Engineer: The target is a CXXC motif containing zinc binding protein from Trichuris.

Target sequence: MPKFALELKFTCENLRELSPSYPCFRWLLKLKCTGCGEMTDKWQYIIEEEKFEIPSSRGQANFLCKCKLCGEQSSVDIIKNSTRSYKTDLTQMWQRMVVFDCRGMEPIDYNPDGGWTVVSSKSNATYEYISLDENEWLEYDEEGRVQLSIGSVEHRFVRV

Starting minibinder: NREELEEILRFLLYILYYDFGIKIPVPPPKNDSVLKRYIKYMYKYLLQVKDREERQNDYYFFN

Predicted structure:
Amino acid sequence: MPKFALELKFTCENLRELSPSYPCFRWLLKLKCTGCGEMTDKWQYIIEEEKFEIPSSRGQANFLCKCKLCGEQSSVDIIKNSTRSYKTDLTQMWQRMVVFDCRGMEPIDYNPDGGWTVVSSKSNATYEYISLDENEWLEYDEEGRVQLSIGSVEHRFVRV
Amino acid sequence: NREELEEILRFLLYILYYDFGIKIPVPPPKNDSVLKRYIKYMYKYLLQVKDREERQNDYYFFN
């Protein structure tokens, strides 16, 4: 069964941590039906804490849907323990963030949205559940006397 | 103030649980500014859940 790693490349400054905030971090994906090629036009929310019973299986998944056009039953599941922090000392490098087990669908787009945790590299200043609505984030760290930033986010999917 | 923020969060979590069967672990964040951002993030989640349930009643997301 195909698995897809989401890899991200952040441009960031003065951060020593950049990671999903828990509980309820959301991965936003656009998906394509493998049966007929129809793509979702809305963002689909994948949340590790959400579990749905797979209709014809004994297992669970984090996301279920059925293609209206071709009738294919589909699921997306986050591989246990696959979620990673972004190594901020390796800024502007592709890094694996999470692995999805996709059945009947494949991911074609990603939105970083929000819910991220950052920590200043110059102080103990911590910002949880920050928004990346405009693919950027800026904050002045008064304690560390530095500007903290995320300046861009790029994404890609890698079959694993 | 903190008390008002906690009341808002309890209301959001109540709706998620009662209307949609989604149980979110507590406790809430201790820092007030984090709590504000968490509330906004959970509100967006509630909107997503409502949209998903409306589609499941009539159509799957490929309609």
């Amino acid at each position: 069964m195909p698995k897809f790693a989401l890899e991200l490349k952040f441009t960031c400054e003065n951060l020593r941590e950049l990671s999903p905030s828990y509980p309820c971090f959301r991965w936003l994906l656009k998906l394509k039906c493998t049966g007929c090629g129809e793509m979702t036009d809305k963002w689909q929310y994948i949340i590790e804490e959400e579990k749905f019973e797979i209709p014809s299986s004994r297992g669970q998944a984090n996301f279920l849907c059925k293609c209206k056009l071709c009738g294919e039953q589909s699921s997306v599941d986050i591989i246990k323990n696959s979620t990673r922090s972004y190594k901020t000392d390796l800024t502007q490098m592709w890094q694996r963030m999470v692995v999805f087990d996709c059945r009947g669908m494949e991911p074609i787009d990603y939105n970083p949205d929000g819910g991220w945790t950052v920590v200043s590299s110059k102080s103990n200043a911590t910002y949880e559940y920050i928004s990346l609505d405009e693919n950027e984030w800026l904050e002045y760290d008064e304690e560390g006397r530095v500007q903290l930033s995320i300046g861009s986010v790029e994404h890609r999917f890698v079959r694993v | 103030n903190r008390e008002e923020l906690e009341e808002i969060l309890r209301f959001l979590l109540y709706i998620l649980y009662y209307d949609f069967g989604i149980k979110i672990p507590v406790p809430p964040p201790k820092n007030d500014s984090v709590l504000k951002r968490y509330i906004k993030y959970m509100y967006k989640y509630l909107l997503q859940v409502k949209d998903r349930e409306e589609r499941q009643n009539d159509y799957y997301f490929f309609n």

All structures and binding outcomes here are computed, not measured.

Trial 1 is K44H/Y45K. What do those binder residues touch?

Analyst: Lys44 forms salt bridges with target Asp113 and Asp133, close to Arg26. Binder Tyr45 rests against target Arg26 and Ile47 and hydrogen-bonds to Glu50. Predicted binding is far weaker, with no reliable placement of the binder. Histidine is mostly uncharged and Lys45 brings positive charge toward Arg26, so either could be responsible.

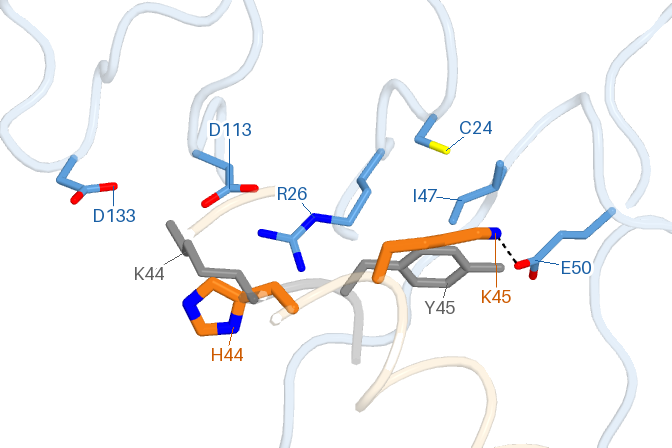
K44H/Y45K near target Arg26, Glu50, Asp113 and Asp133, with old side chains gray, new ones orange and target residues blue. Throughout, dashed lines are the polar contacts of just the one model drawn; some don't hold up in repeat predictions, and the text doesn't count them.

Engineer: What about I22V, in a binder loop?

Analyst: Ile22 only grazes target Glu50. Computed binding is essentially unchanged, and the starting design remains the current lead. Valine grazes the same residue, so the missing carbon probably contributes little.

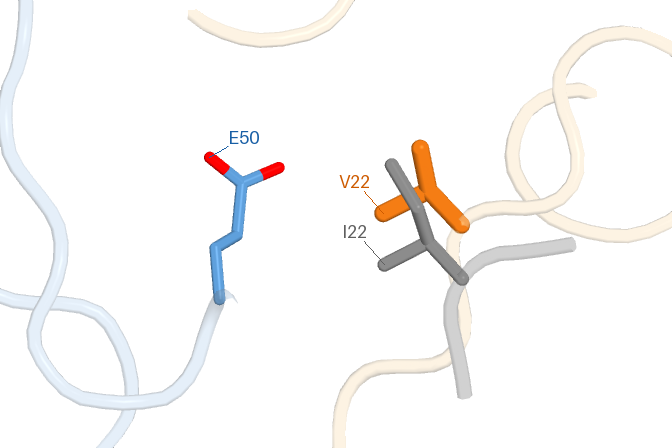
I22V beside target Glu50.

Engineer: And V34L/V49A, both in the binder's second helix?

Analyst: Val34 brushes target Glu128 and Tyr129, while Val49 has no lasting contact. The modelled interface improves, making this the current lead. The longer Leu34 lies against Glu128, and Ala49 lightly touches target Tyr45. Both also suit a helix better than valine, which may help, but their contributions can't be separated.

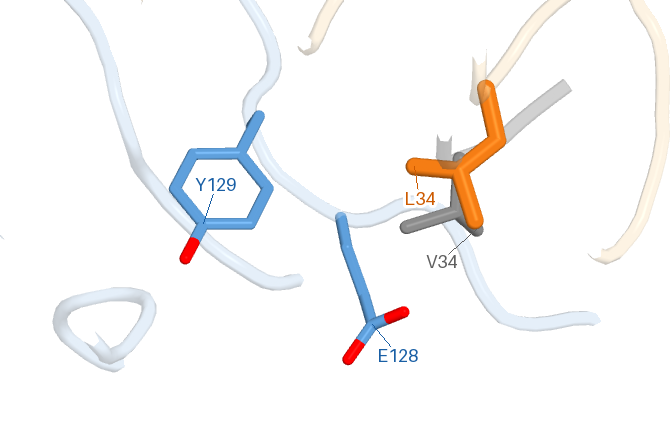
V34L with target Glu128 and Tyr129.

Engineer: How does A49S fare?

Analyst: Starting from alanine's light touch on target Tyr45, computed binding goes down, so Ala49 stays. Serine just reaches target Glu50. Such faint contacts explain little, though serine's lower helix propensity may matter.

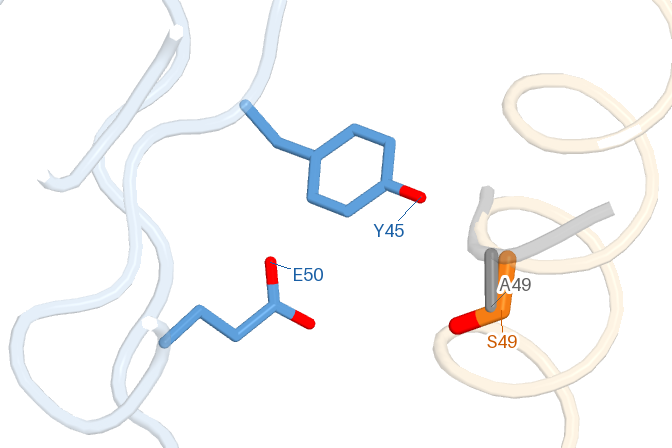
A49S near target Tyr45 and Glu50.

Engineer: What happens with F61K in the binder's tail?

Analyst: Phe61 sits against target Thr40, Cys65, Lys66, Cys67 and Met105. Predicted binding holds about level, and the current lead is unchanged. Lys61 makes no persistent contact, while binder Tyr41 gains one with target Cys24. The tail's packing therefore seems dispensable.

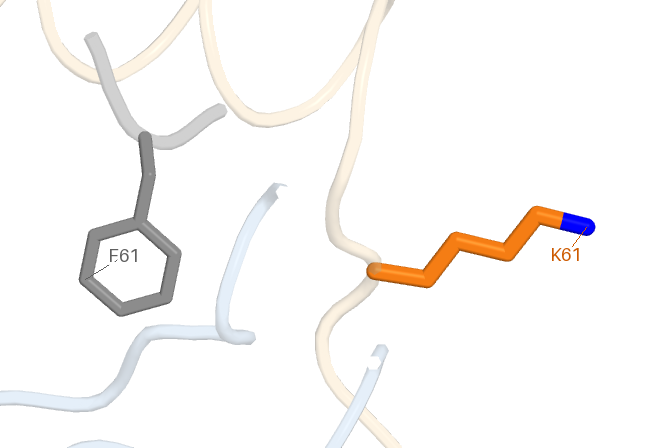
F61K, with the old binder laid onto the new pose and no target residue close enough to draw.

Engineer: And R37Y, in the second helix?

Analyst: Arg37 hydrogen-bonds to the backbone of target Glu128 and lies along Tyr129 and Ile130. The variant is far less likely to bind, by the model, and has no dependable pose. A rigid ring probably can't reproduce how arginine stretches along this strand and donates a hydrogen bond at its tip.

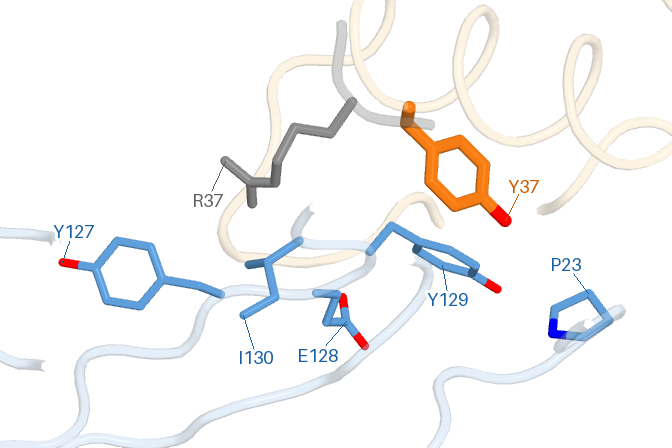
R37Y laid onto the earlier design's pose, near target Glu128, Tyr129 and Ile130.

Engineer: What does L34E do?

Analyst: Leu34 rests on target Glu128. Computed binding goes up, and this becomes the current lead. Glu34 sits near the like-charged Glu128, which doesn't explain the gain, but the pose also shifts. Binder Ile24 moves from target Cys24 to Tyr129, Pro25 makes a backbone hydrogen bond to Tyr129, and Pro27 meets Glu128. These may outweigh the loss of binder Arg37's packing on Tyr129 and Tyr41's backbone bond to target Arg26.

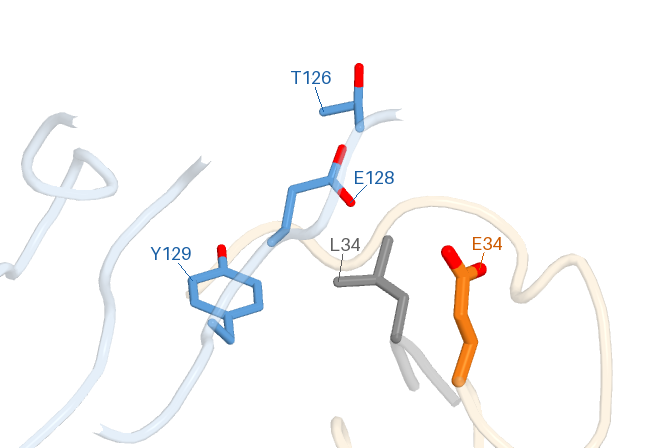
L34E with target Thr126, Glu128 and Tyr129.

Engineer: Trial 8 combines Y45R/F62N/N63S. Where do those sit?

Analyst: Binder Tyr45 now lies against target Cys24 and Arg26 and hydrogen-bonds to the Cys24 backbone. In the tail, Phe62 skims target Pro55 and Asn63 has no regular partner. The modelled interface deteriorates sharply. Arg45 keeps the hydrogen bond but puts positive charge beside Arg26, and binder Tyr38 loses a hydrogen bond to target Glu128. The new tail residues only skim the surface around target Glu38, so repulsion at position 45 is the likeliest cause, though it isn't isolated.

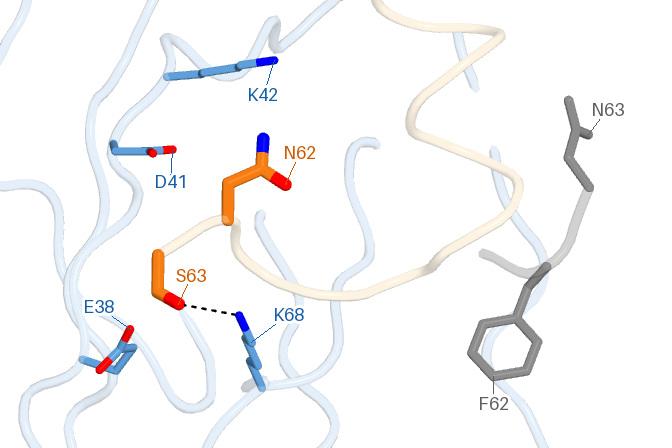
F62N/N63S near target Glu38, Asp41, Lys42 and Lys68, with the old binder laid onto the new pose.

Engineer: What about Y41R/D58E?

Analyst: Binder Tyr41 covers target Gly115 and Tyr129, whereas Asp58 has no consistent contact. This is expected to be a much weaker binder, and no trustworthy pose emerges. Glycine leaves room for a flat ring to lie close, so losing Tyr41 probably matters more than lengthening a free acidic side chain.

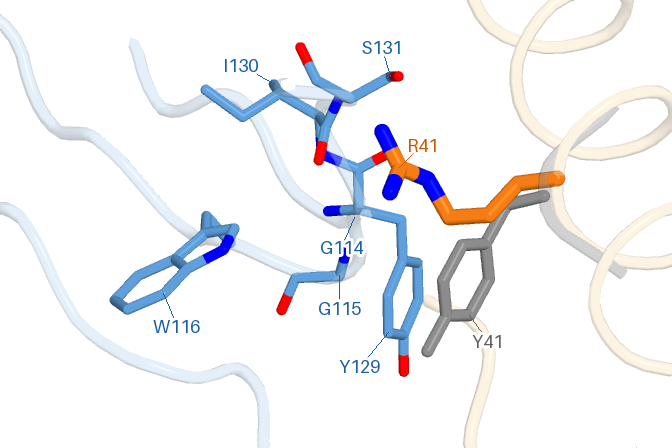
Y41R laid onto the earlier design's pose, near target Gly114, Gly115 and Tyr129.

Engineer: And Y41R/M42F/Y59V?

Analyst: Besides Tyr41's contacts, binder Met42 leans on target Tyr129, and Tyr59 brushes the stretch around target Cys65. Computed binding drops steeply, again without a reliable pose. The shared Y41R is the natural suspect, but a bulkier Phe42 could also crowd the interface.

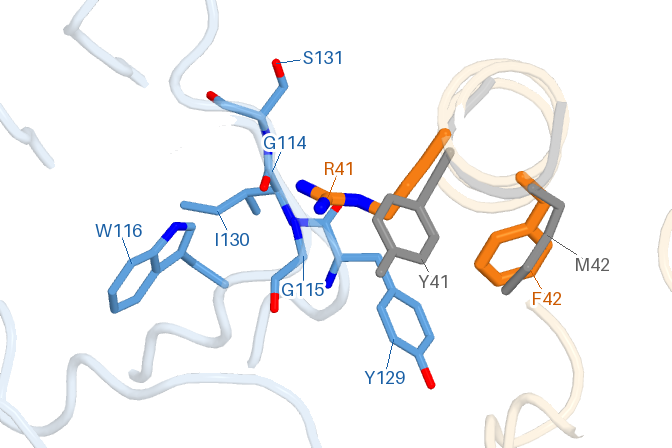
Y41R/M42F laid onto the earlier design's pose, near target Gly115, Trp116 and Tyr129.

Engineer: How about Q48V/A49D, further along that helix?

Analyst: Gln48 hydrogen-bonds to target Arg26 and packs against it and target Tyr45. Ala49 has no stable contact in this pose. Predicted binding is weaker. Val48 keeps the packing without the hydrogen bond, Asp49 approaches the like-charged target Glu50, and binder Arg55 loses a hydrogen bond to the backbone of target Trp43. Repulsion may contribute, as may two residues that favor helices less.

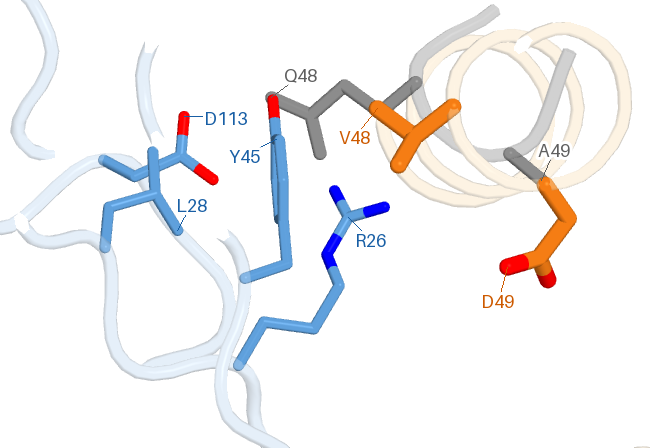
Q48V/A49D near target Arg26, Leu28 and Tyr45.

Engineer: What comes of P25Y/K44L/F62Q?

Analyst: Binder Pro25 touches target Pro23 and makes the backbone bond to Tyr129. Lys44 pairs with target Asp113 and Asp133, and Phe62 skims Pro55. By the model, the variant is much less likely to bind, and its placement is uncertain. Leucine cannot form those salt bridges, and replacing proline may loosen the loop, so either could account for it.

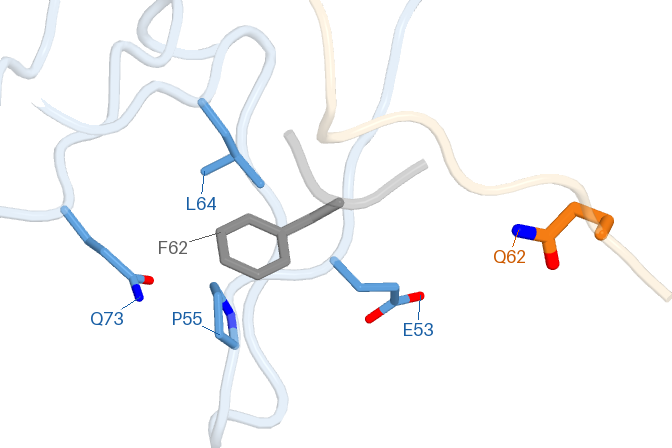
F62Q laid onto the earlier design's pose, near target Glu53, Pro55 and Leu64.

Engineer: And Y41H/Y45W/R52A?

Analyst: Binder Tyr41 covers target Gly115 and Tyr129, and binder Tyr45 contacts Cys24 and Arg26. Arg52 lies on target Tyr45 and forms a salt bridge with Glu50. The modelled interface deteriorates greatly. His41 keeps Tyr129 but loses Gly115, Trp45 still packs but loses the bond to Cys24, and Ala52 gives up the salt bridge. The losses may add up, and keeping rings at 41 and 45 is not enough here.

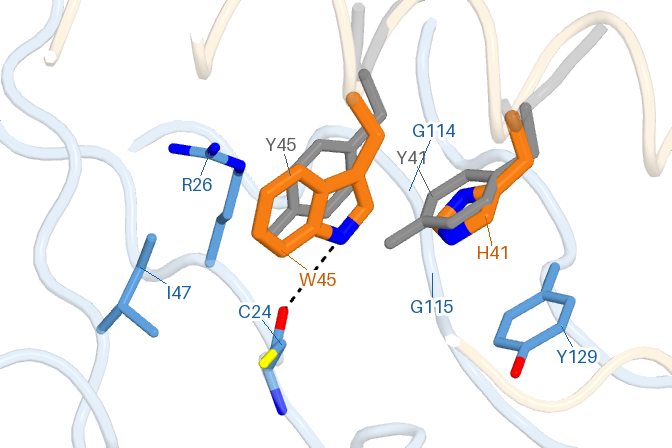
Y41H/Y45W with target Cys24, Arg26, Gly115 and Tyr129.

Engineer: Trial 14 is E34L/Q48L/D58Y. What do those residues touch?

Analyst: Binder Glu34 sits near target Glu128, Gln48 contacts target Arg26 and Tyr45, and Asp58 is free. Predicted binding is stronger, and all three substitutions enter the current lead. Leu34 rests on Glu128 without repulsion, Leu48 packs against Arg26 and Tyr45, and Tyr58 stays free. The pose shifts: binder Ile24 returns to target Cys24, Val26 replaces Pro25 on Pro23, and Arg37 regains Tyr129, while Pro25's backbone bond goes. Glutamate won at 34 earlier, so the restored leucine can't simply take the credit. Leu48's nonpolar packing may help, and its lost hydrogen bond seems expendable.

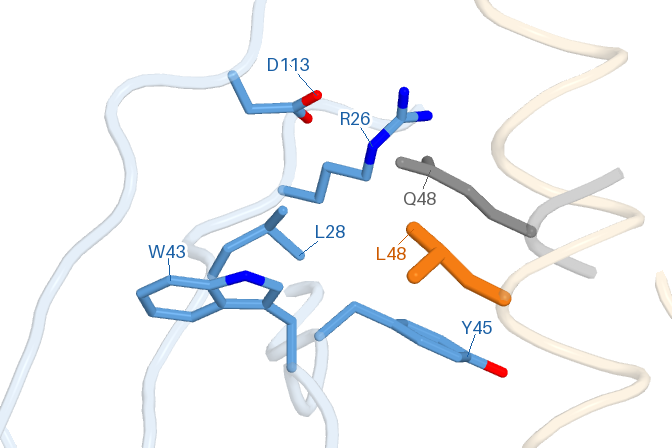
Q48L with target Arg26, Leu28, Trp43 and Tyr45.

Engineer: What does I22Y do in the loop?

Analyst: Ile22 still only grazes target Glu50. Computed binding goes down sharply. Tyr22 presses against target Cys24 and Glu50, and the pose moves: binder Tyr41 loses Cys24, and Lys44 comes near the like-charged target Arg26. Since valine is tolerated here, the larger ring probably disturbs better contacts.

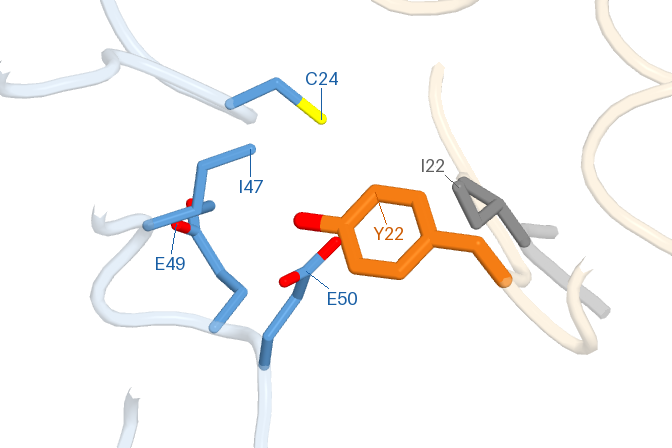
I22Y near target Cys24, Ile47 and Glu50.

Engineer: And F20Y, in the binder's first helix?

Analyst: Phe20 has no lasting contact with the target. Predicted binding is about the same, so the current lead stands. Tyr20 makes none either, which probably explains why its hydroxyl matters little.

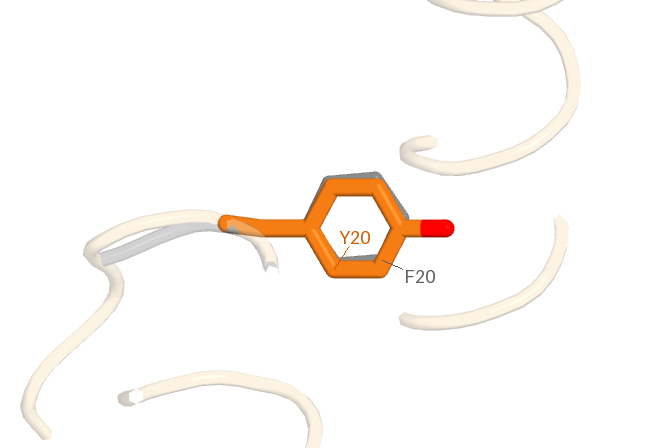
F20Y, with no target residue close enough to draw.

Engineer: Which design is best overall?

Analyst: The one from trial 14, carrying V34L/Q48L/V49A/D58Y relative to the start. It is expected to be a far stronger binder, and its modelled interface is confident.

Final sequence: NREELEEILRFLLYILYYDFGIKIPVPPPKNDSLLKRYIKYMYKYLLLAKDREERQNYYYFFN

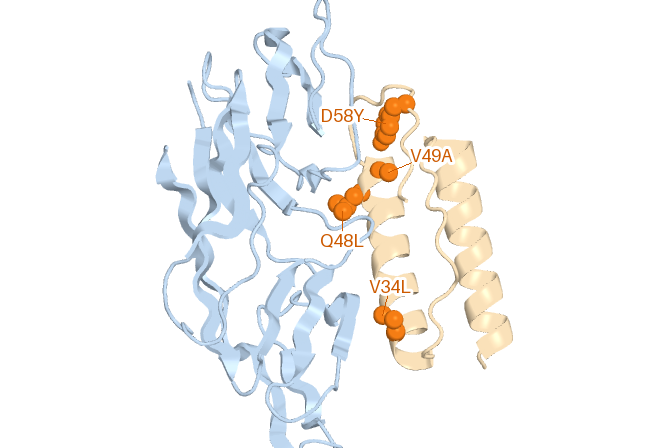
The final complex, with the target pale blue, the binder pale orange and side chains that differ from the start as orange spheres.

Engineer: What does this target want from a binder?

Analyst: The predictions favor a helix spanning the target's Cys24–Arg26 loop and its strand around Tyr129. Binder Arg37 supplies a long hydrogen-bond donor for the Glu128 backbone, and Tyr41 a ring over Gly114, Gly115 and Tyr129. Binder Tyr45 adds packing on target Cys24 and Ile47, with a hydrogen bond to Glu50. Positive side chains suit 44, facing target Asp113 and Asp133, and 52, facing Glu50, while binder Asp51 pairs with target Lys42. Leucine fits at 48, alanine at 49, and either leucine or glutamate at 34, depending on context.

The predictions disfavor tyrosine at binder positions 22 and 37 and serine at 49. Positive charge at 45, acid at 49, and replacing Tyr41, Lys44 or Arg52 also look costly, though those changes only appear in combinations. Positions 20 and 61 tolerate the substitutions tried.